Shaping a nanobody to bind thioredoxin

The surface around the redox-active cysteines of thioredoxin poses a mixed chemical problem: a binder must accommodate aromatic rings, polar loop backbone and charges of both signs, all close together.

The target sequence: MMAPITGTANIDKVLTEGDVILGFSAPWCGYCRRLRPMVEKLSGEIETPIYGINVDEDEEIAKRYEVETIPTLIYFHEGKPVNRIIGYGNVGYNDLKSFVEKASQ

The starting nanobody: EVQLVESGGGLVQPGRSLTLSCAASGFLTDFPEMGWYRQAPGKQRELVAAIFDEEIDYADSVKGRFTISRDNAKNSIYLQMNSLRPEDTALYYCAASDHQGTLKPYWGQGTQVTVSS

Backbone model:
Amino acid sequence: MMAPITGTANIDKVLTEGDVILGFSAPWCGYCRRLRPMVEKLSGEIETPIYGINVDEDEEIAKRYEVETIPTLIYFHEGKPVNRIIGYGNVGYNDLKSFVEKASQ
Amino acid sequence: EVQLVESGGGLVQPGRSLTLSCAASGFLTDFPEMGWYRQAPGKQRELVAAIFDEEIDYADSVKGRFTISRDNAKNSIYLQMNSLRPEDTALYYCAASDHQGTLKPYWGQGTQVTVSS
Repeated sequence: MMAPITGTANIDKVLTEGDVILGFSAPWCGYCRRLRPMVEKLSGEIETPIYGINVDEDEEIAKRYEVETIPTLIYFHEGKPVNRIIGYGNVGYNDLKSFVEKASQ
Repeated sequence: EVQLVESGGGLVQPGRSLTLSCAASGFLTDFPEMGWYRQAPGKQRELVAAIFDEEIDYADSVKGRFTISRDNAKNSIYLQMNSLRPEDTALYYCAASDHQGTLKPYWGQGTQVTVSS
């Protein structure tokens, strides 16, 4: 289950607590709504927590990690981004699995 | 410049209906996604209904009561709101997005809907 998160302090805190995935989205984003069920399925199958960030509420975090389009997922290890996937278009569940598998090596 | 103009808001009693309209104007008038969003005091703006290509999405709280439609000849979308409840009270916004690598859609100014006895 992808939990929402907002606020720089909260986001910085989860980045220090082990591996984490940040998902960047917005309510007006049709591709984000299409991808969400696949992200929810993924979150139930992996140990790495996935947090959802609404870019309308946290523009500075999106800018910090150079998120220029949504949906975007970024895998963090030891507070550093180590992989990302841009989910616009026809990104499928297997693409999400590969994104996680590559980042967790 | 793209402009979105909402209309049709107002004060209505519970159980009644309203129709909201949103017209898009400007040099760029063909959007793959247009939709309605609402924000109640102290809450985040949320999806109400959107048309994205051939897909229509509704918030669960409005399914069966609200209907979105689109008139391409007028570059307009509409929201038919039936069986209105006090919980539907909010500022309703129209938005349009071309999904071309931007983090900001075009937003209207909003139209107030108040459902109260």

Structures and outcomes here are computed, so experiments might tell a different story. Numbering runs sequentially along each chain, without an antibody scheme. Each round mutates the best design so far, and only improvements carry forward. Mutated residues are the binder's, and the residues they touch are the target's.

Problem 1. F52 in CDR2 lies against target G30, Y31 and R34. In CDR3, G101 grazes E68 and T69, and L103 rests on E68, T69 and I70. Is F52L/G101D/L103H a help, a hindrance, or neither?

Solution. Neither, really, as predicted. L52 keeps the same partners, D101 has no steady contact, and H103 only brushes W28. New contacts from binder Y37, L47 and D53 may offset the losses.

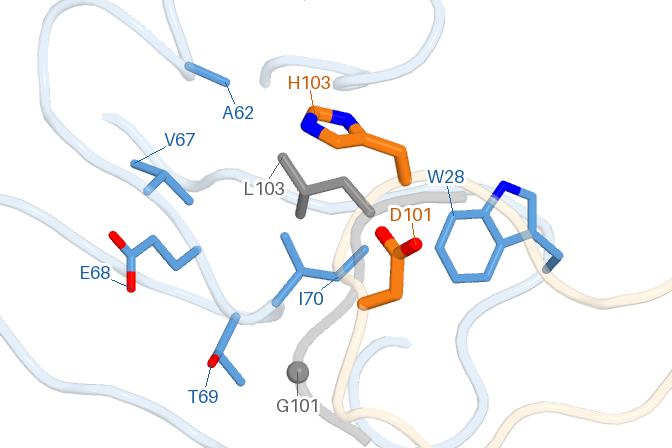
L103H and G101D near target W28, E68, T69 and I70, with old side chains gray, new ones orange and target residues blue. Here and below, any dashes link polar atoms that lie close in one sampled model; the text counts only contacts that most of the models share.

Problem 2. In CDR2, A50 grazes target R33, while D53 and E55 form salt bridges with R34. Would A50D/D53Y/E55Q make a stronger or weaker candidate?

Solution. Far weaker, the prediction suggests, with no reliable placement on the target. Removing both acids that pair with R34 may contribute.

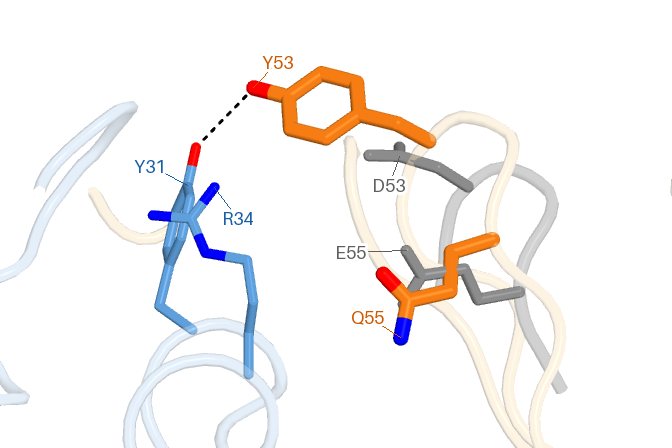
D53Y and E55Q beside target Y31 and R34.

Problem 3. E33 in CDR1 hydrogen-bonds to the target's G30 backbone and pairs with R33. G101 skims E68 and T69, and P105 in CDR3 rests on W28. How does E33Y/G101H/P105Y affect binding?

Solution. Predicted binding strength drops sharply, and the complex becomes uncertain. Three larger side chains may crowd the interface.

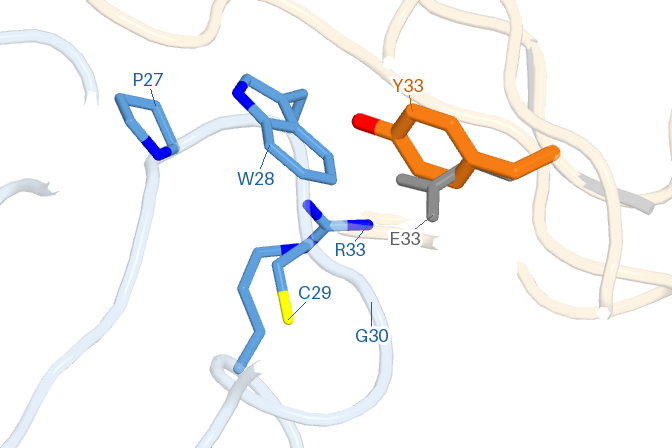
E33Y laid onto the earlier pose, near target W28, G30 and R33.

Problem 4. F52 covers target G30, Y31 and R34. Quick check on F52Y: gain, loss, or wash?

Solution. A predicted gain, and it is kept. Tyrosine preserves those contacts and adds a hydrogen bond to the G30 backbone, plausibly anchoring the ring through its hydroxyl. Binder D53 also gains a bond to target Y31, although E55 loses its salt bridge.

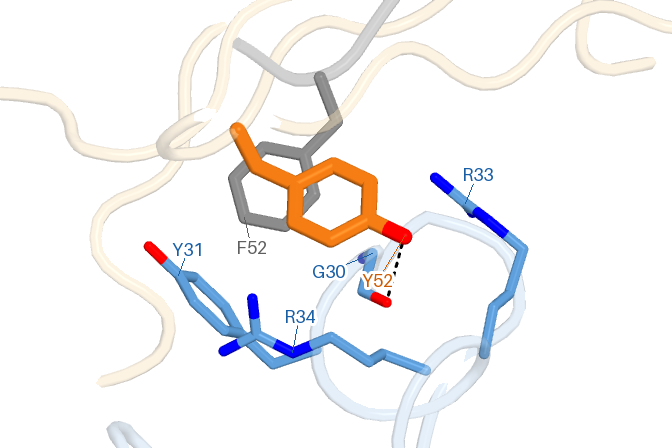
F52Y beside target G30, Y31 and R34.

Problem 5. S97 and P105 in CDR3 both sit against target W28. What is the verdict on S97A/P105A?

Solution. A help, by prediction, and both carry forward. Each alanine still touches W28, and binder Y37 and Y52 gain hydrogen bonds to target R33 and R34, respectively. Small methyl groups may seat the broad indole ring better, though neither mutation is tested alone.

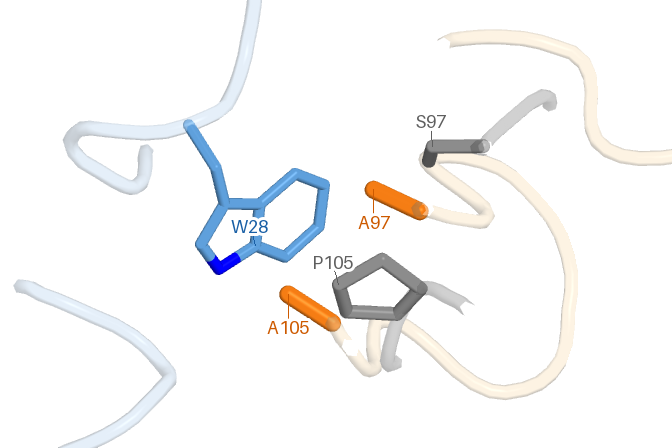
P105A and S97A beside target W28.

Problem 6. E33 meets target C29, G30 and R33, G101 shares a backbone hydrogen bond with E68, and L103 lies along V67 through I70. Would E33F/G101L/L103S bind more strongly or more weakly?

Solution. Far more weakly, it is predicted, and no dependable complex emerges. Losing both glutamate's polar bonds and leucine's nonpolar bulk is a plausible cause.

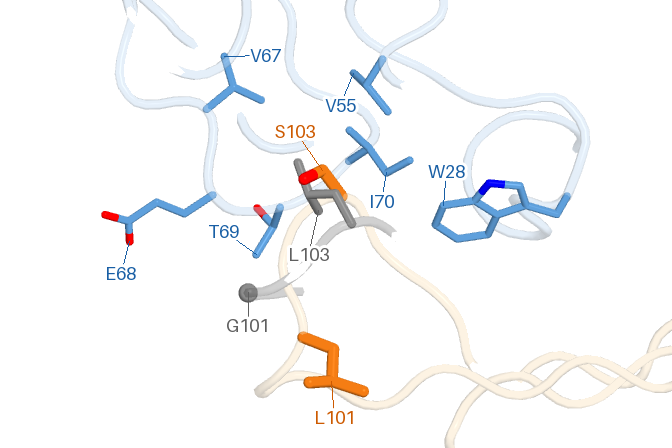
L103S and G101L near target V67, E68, T69 and I70.

Problem 7. Y52 contacts target G30, Y31 and R34, and D53 hydrogen-bonds to Y31 and Y88. H99 in CDR3 touches both those tyrosines and bonds to the I70 backbone. What is the impact of Y52N/D53P/H99Y?

Solution. Computed binding strength decreases. Y99 keeps the backbone bond and reaches W28 through Y31, but N52 and P53 scarcely meet the target. The loosened CDR2 may outweigh anything Y99 adds.

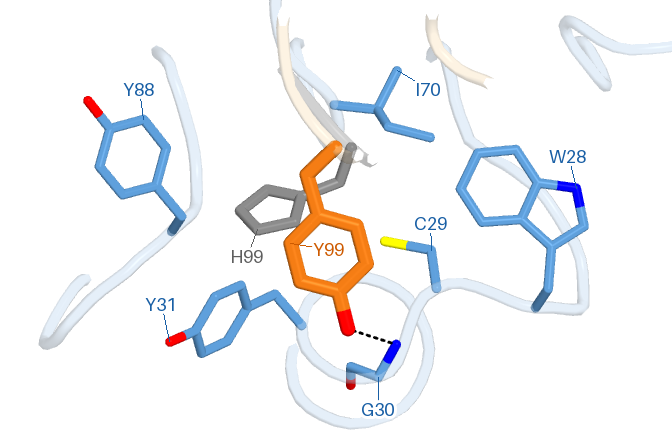
H99Y among target W28, Y31, I70 and Y88.

Problem 8. A50 lightly touches target R33, and G101 bonds to the E68 backbone. Is A50Y/G101Y a gain, loss, or wash?

Solution. A large predicted loss. Y50 bonds to the W28 backbone and touches G30, but Y101 loses the E68 bond, and binder E33 loses its salt bridge. The rings may be too bulky, and the CDR3 loop may need glycine's flexibility.

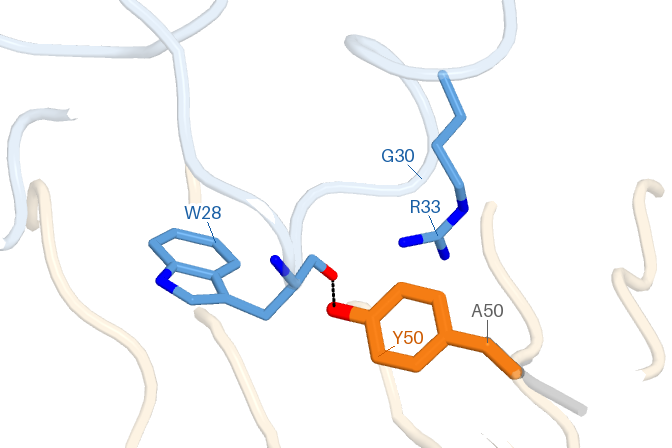
A50Y near target W28, G30 and R33.

Problem 9. I56 in CDR2 just reaches target R34. Does I56E help, hinder, or do neither?

Solution. Neither, in the prediction. E56 also only grazes R34, probably sitting too far out to form a salt bridge.

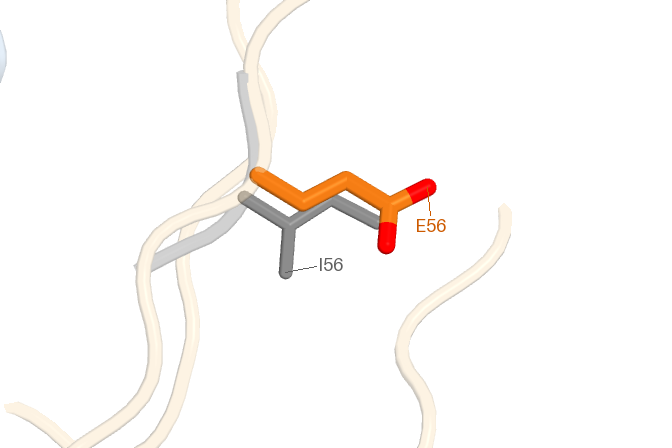
I56E, with no target residue close enough to draw.

Problem 10. A97 touches target W28, and K104 in CDR3 forms a salt bridge with E59. Is A97L/K104R a stronger or weaker candidate?

Solution. Weaker, as modelled. L97 stays on W28, but R104 loses the bridge and merely brushes W28. Keeping a charge need not keep its pairing, and the larger leucine may also shift the fit.

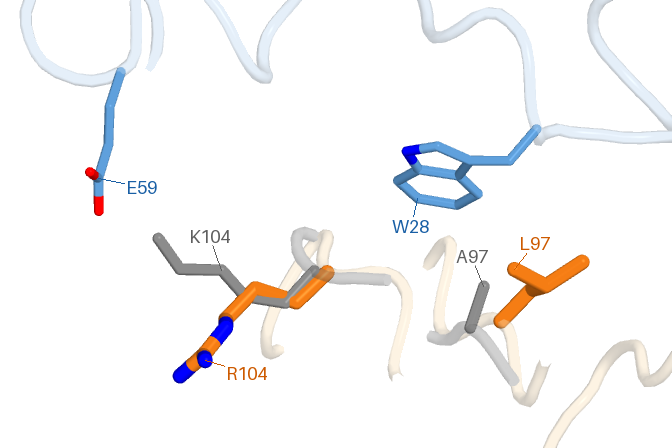
K104R and A97L with target W28 and E59.

Problem 11. A97 adjoins target W28, and L103 covers V67 through I70. What does A97R/L103Q do to binding?

Solution. Expected strength falls steeply, and the binder has no clear placement. Both mutations put polar groups where nonpolar ones sat, which may make burial costly.

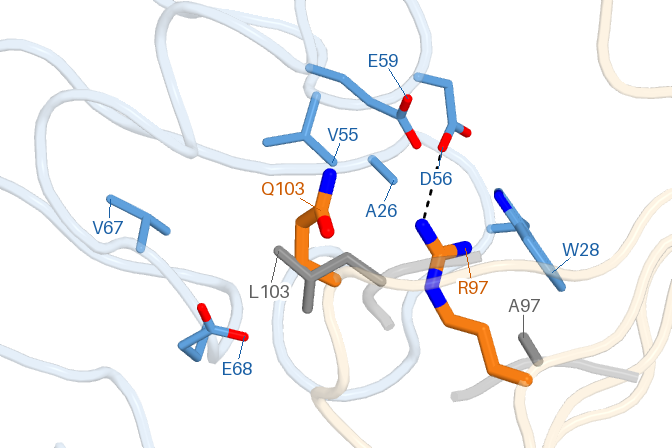
L103Q and A97R near target W28, V55 and V67.

Problem 12. L103 nestles against target V67 through I70. L103E alone: gain, loss, or wash?

Solution. A large computed loss. E103 leaves that loop and only skims W28. A carboxylate probably suits this partly nonpolar patch poorly, especially beside acidic E68. The histidine tolerated in round 1 carries no negative charge.

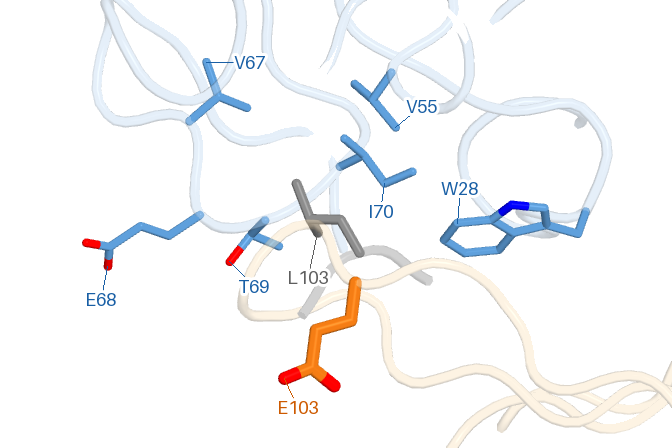
L103E near target W28, V67, E68 and I70.

Problem 13. Binder F31 in CDR1 has no steady contact. D53 and H99 both meet target Y31 and Y88, and H99 bonds to the I70 backbone. Is F31Y/D53F/H99S a help, a hindrance, or neither?

Solution. A predicted help, and all three are kept. F53 lies against target Y31 and Y88, while S99 touches W28 and retains the backbone bond. The binder's new Y31 still has no steady partner. Aromatic packing at 53 and extra room at 99 may outweigh the loss of E33's salt bridge and Y52's bond to G30, but the credit cannot be divided.

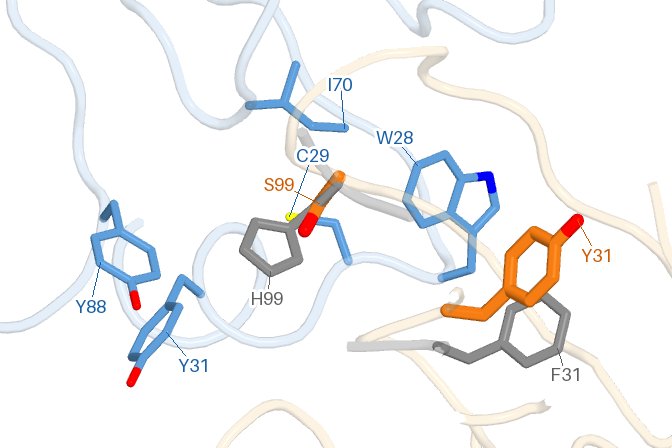
H99S and F31Y with target W28, Y31, I70 and Y88.

Problem 14. S99 touches target W28 and bonds to the I70 backbone. Would S99Y make a stronger or weaker candidate?

Solution. Weaker, by prediction. Y99 keeps the bond and contacts target C29, Y31, I70 and Y88, but it and binder E33 both leave W28. The ring may prop the interface apart despite having more partners.

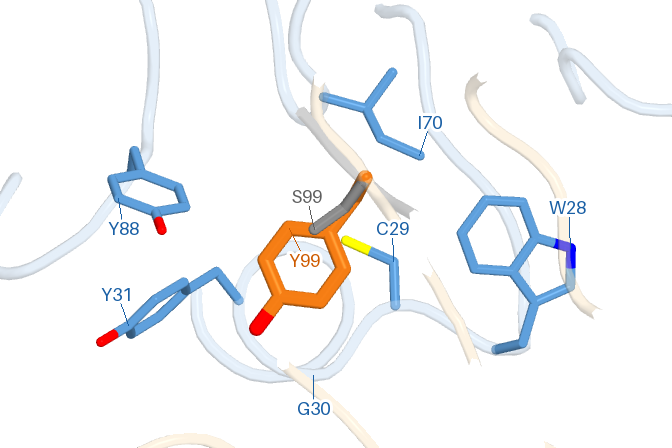
S99Y among target W28, Y31, I70 and Y88.

Problem 15. Y52 rests on target G30 and Y31. How does Y52A change binding?

Solution. Modelled strength decreases greatly. A52 makes no lasting contact, and neighbouring F53 loses target Y88. Alanine seems too short to support this side of the interface.

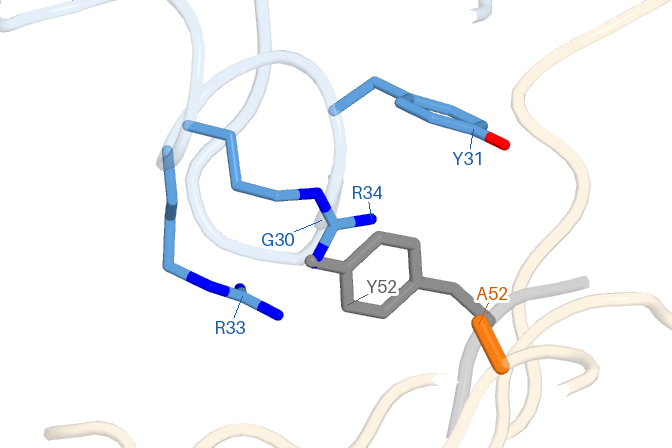
Y52A beside target G30 and Y31.

Problem 16. With Y52 still against target G30 and Y31, is Y52L a gain, loss, or wash?

Solution. A large predicted loss. L52 touches the same residues, so its own contacts do not explain it, but F53 loses Y88 and G101 loses its E68 bond. Since leucine is tolerated in round 1, the need for a ring may depend on neighbours such as F53.

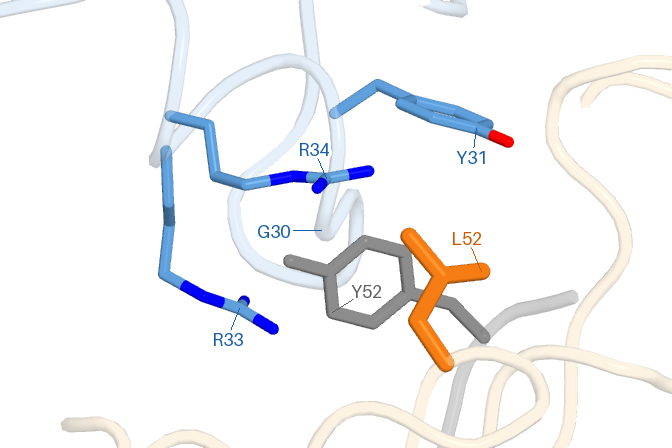
Y52L beside target G30 and Y31.

Problem 17. In CDR3, D98 grazes target W28, A105 sits against it, and L103 contacts V55 and V67 through I70. Does D98F/L103Y/A105L help or hinder?

Solution. It is predicted to hinder severely, leaving no trustworthy pose. Three enlargements may overfill the space around W28.

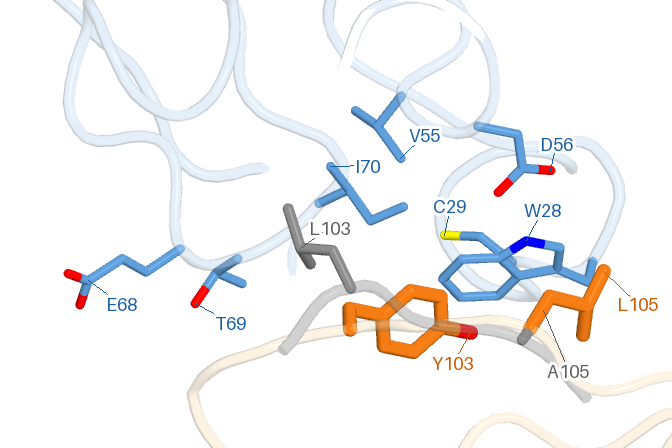
L103Y and A105L laid onto the earlier pose, near target W28, V55 and I70.

Problem 18. E33 touches target W28 and C29 and bonds to G30, Y52 covers G30 and Y31, and S99 meets W28 and I70. Is E33M/Y52L/S99I stronger or weaker?

Solution. Far weaker, as computed. M33 keeps only W28, L52 retains both partners, and I99 adds target Y31. Y52L is damaging enough alone to account for this, so the other two are hard to judge.

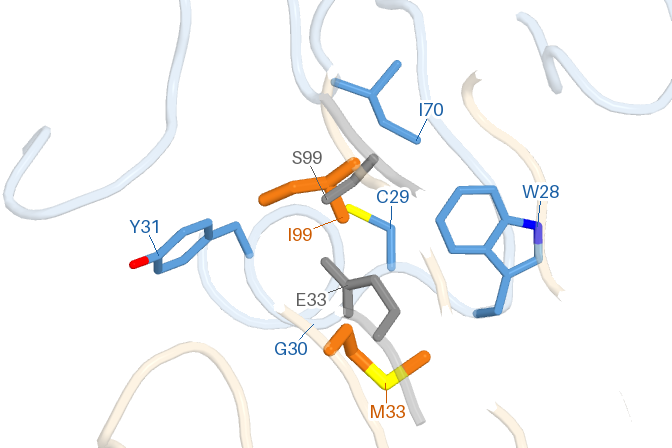
S99I and E33M near target W28, G30, Y31 and I70.

Problem 19. D57 in CDR2 skims target G30 and R33, and A105 rests on W28. What is the impact of D57Q/A105V?

Solution. Predicted binding strength falls sharply, with no convincing complex. Branched valine may crowd W28, or losing an acid may weaken attraction to the nearby arginines.

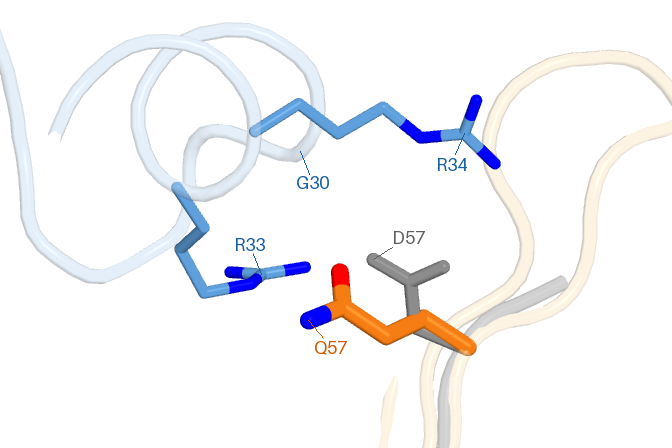
D57Q laid onto the earlier pose, near target G30, R33 and R34.

The best design overall comes from round 13, carries F31Y/F52Y/D53F/S97A/H99S/P105A, and is predicted to be a far better binder than the start.

Its sequence: EVQLVESGGGLVQPGRSLTLSCAASGFLTDYPEMGWYRQAPGKQRELVAAIYFEEIDYADSVKGRFTISRDNAKNSIYLQMNSLRPEDTALYYCAAADSQGTLKAYWGQGTQVTVSS

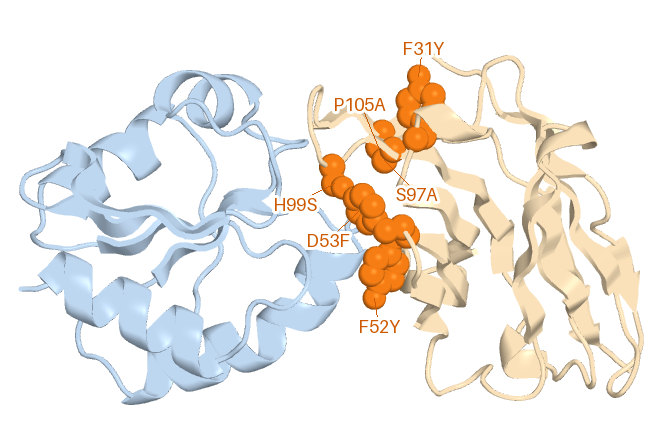
The final complex, with the target pale blue, the binder pale orange and side chains that differ from the start as orange spheres.

The predictions favor surrounding target W28 with small side chains at binder positions 97, 99 and 105, alongside framework Y37 and W107. They favor aromatic rings in CDR2, with Y52 on target G30 and Y31, and F53 on target Y31 and Y88. Along the target loop from V67 to I70, they favor leucine at 103 and backbone hydrogen bonds from S99 and G101. The best design also keeps E33 bonded to target G30, E55 paired with R34 and K104 paired with E59, though none is tested alone.

The predictions argue against a negative charge at 103, tyrosine at 99, and removing the ring at 52 from the final design. Less directly, through combined mutations, they also disfavor added bulk beside target W28.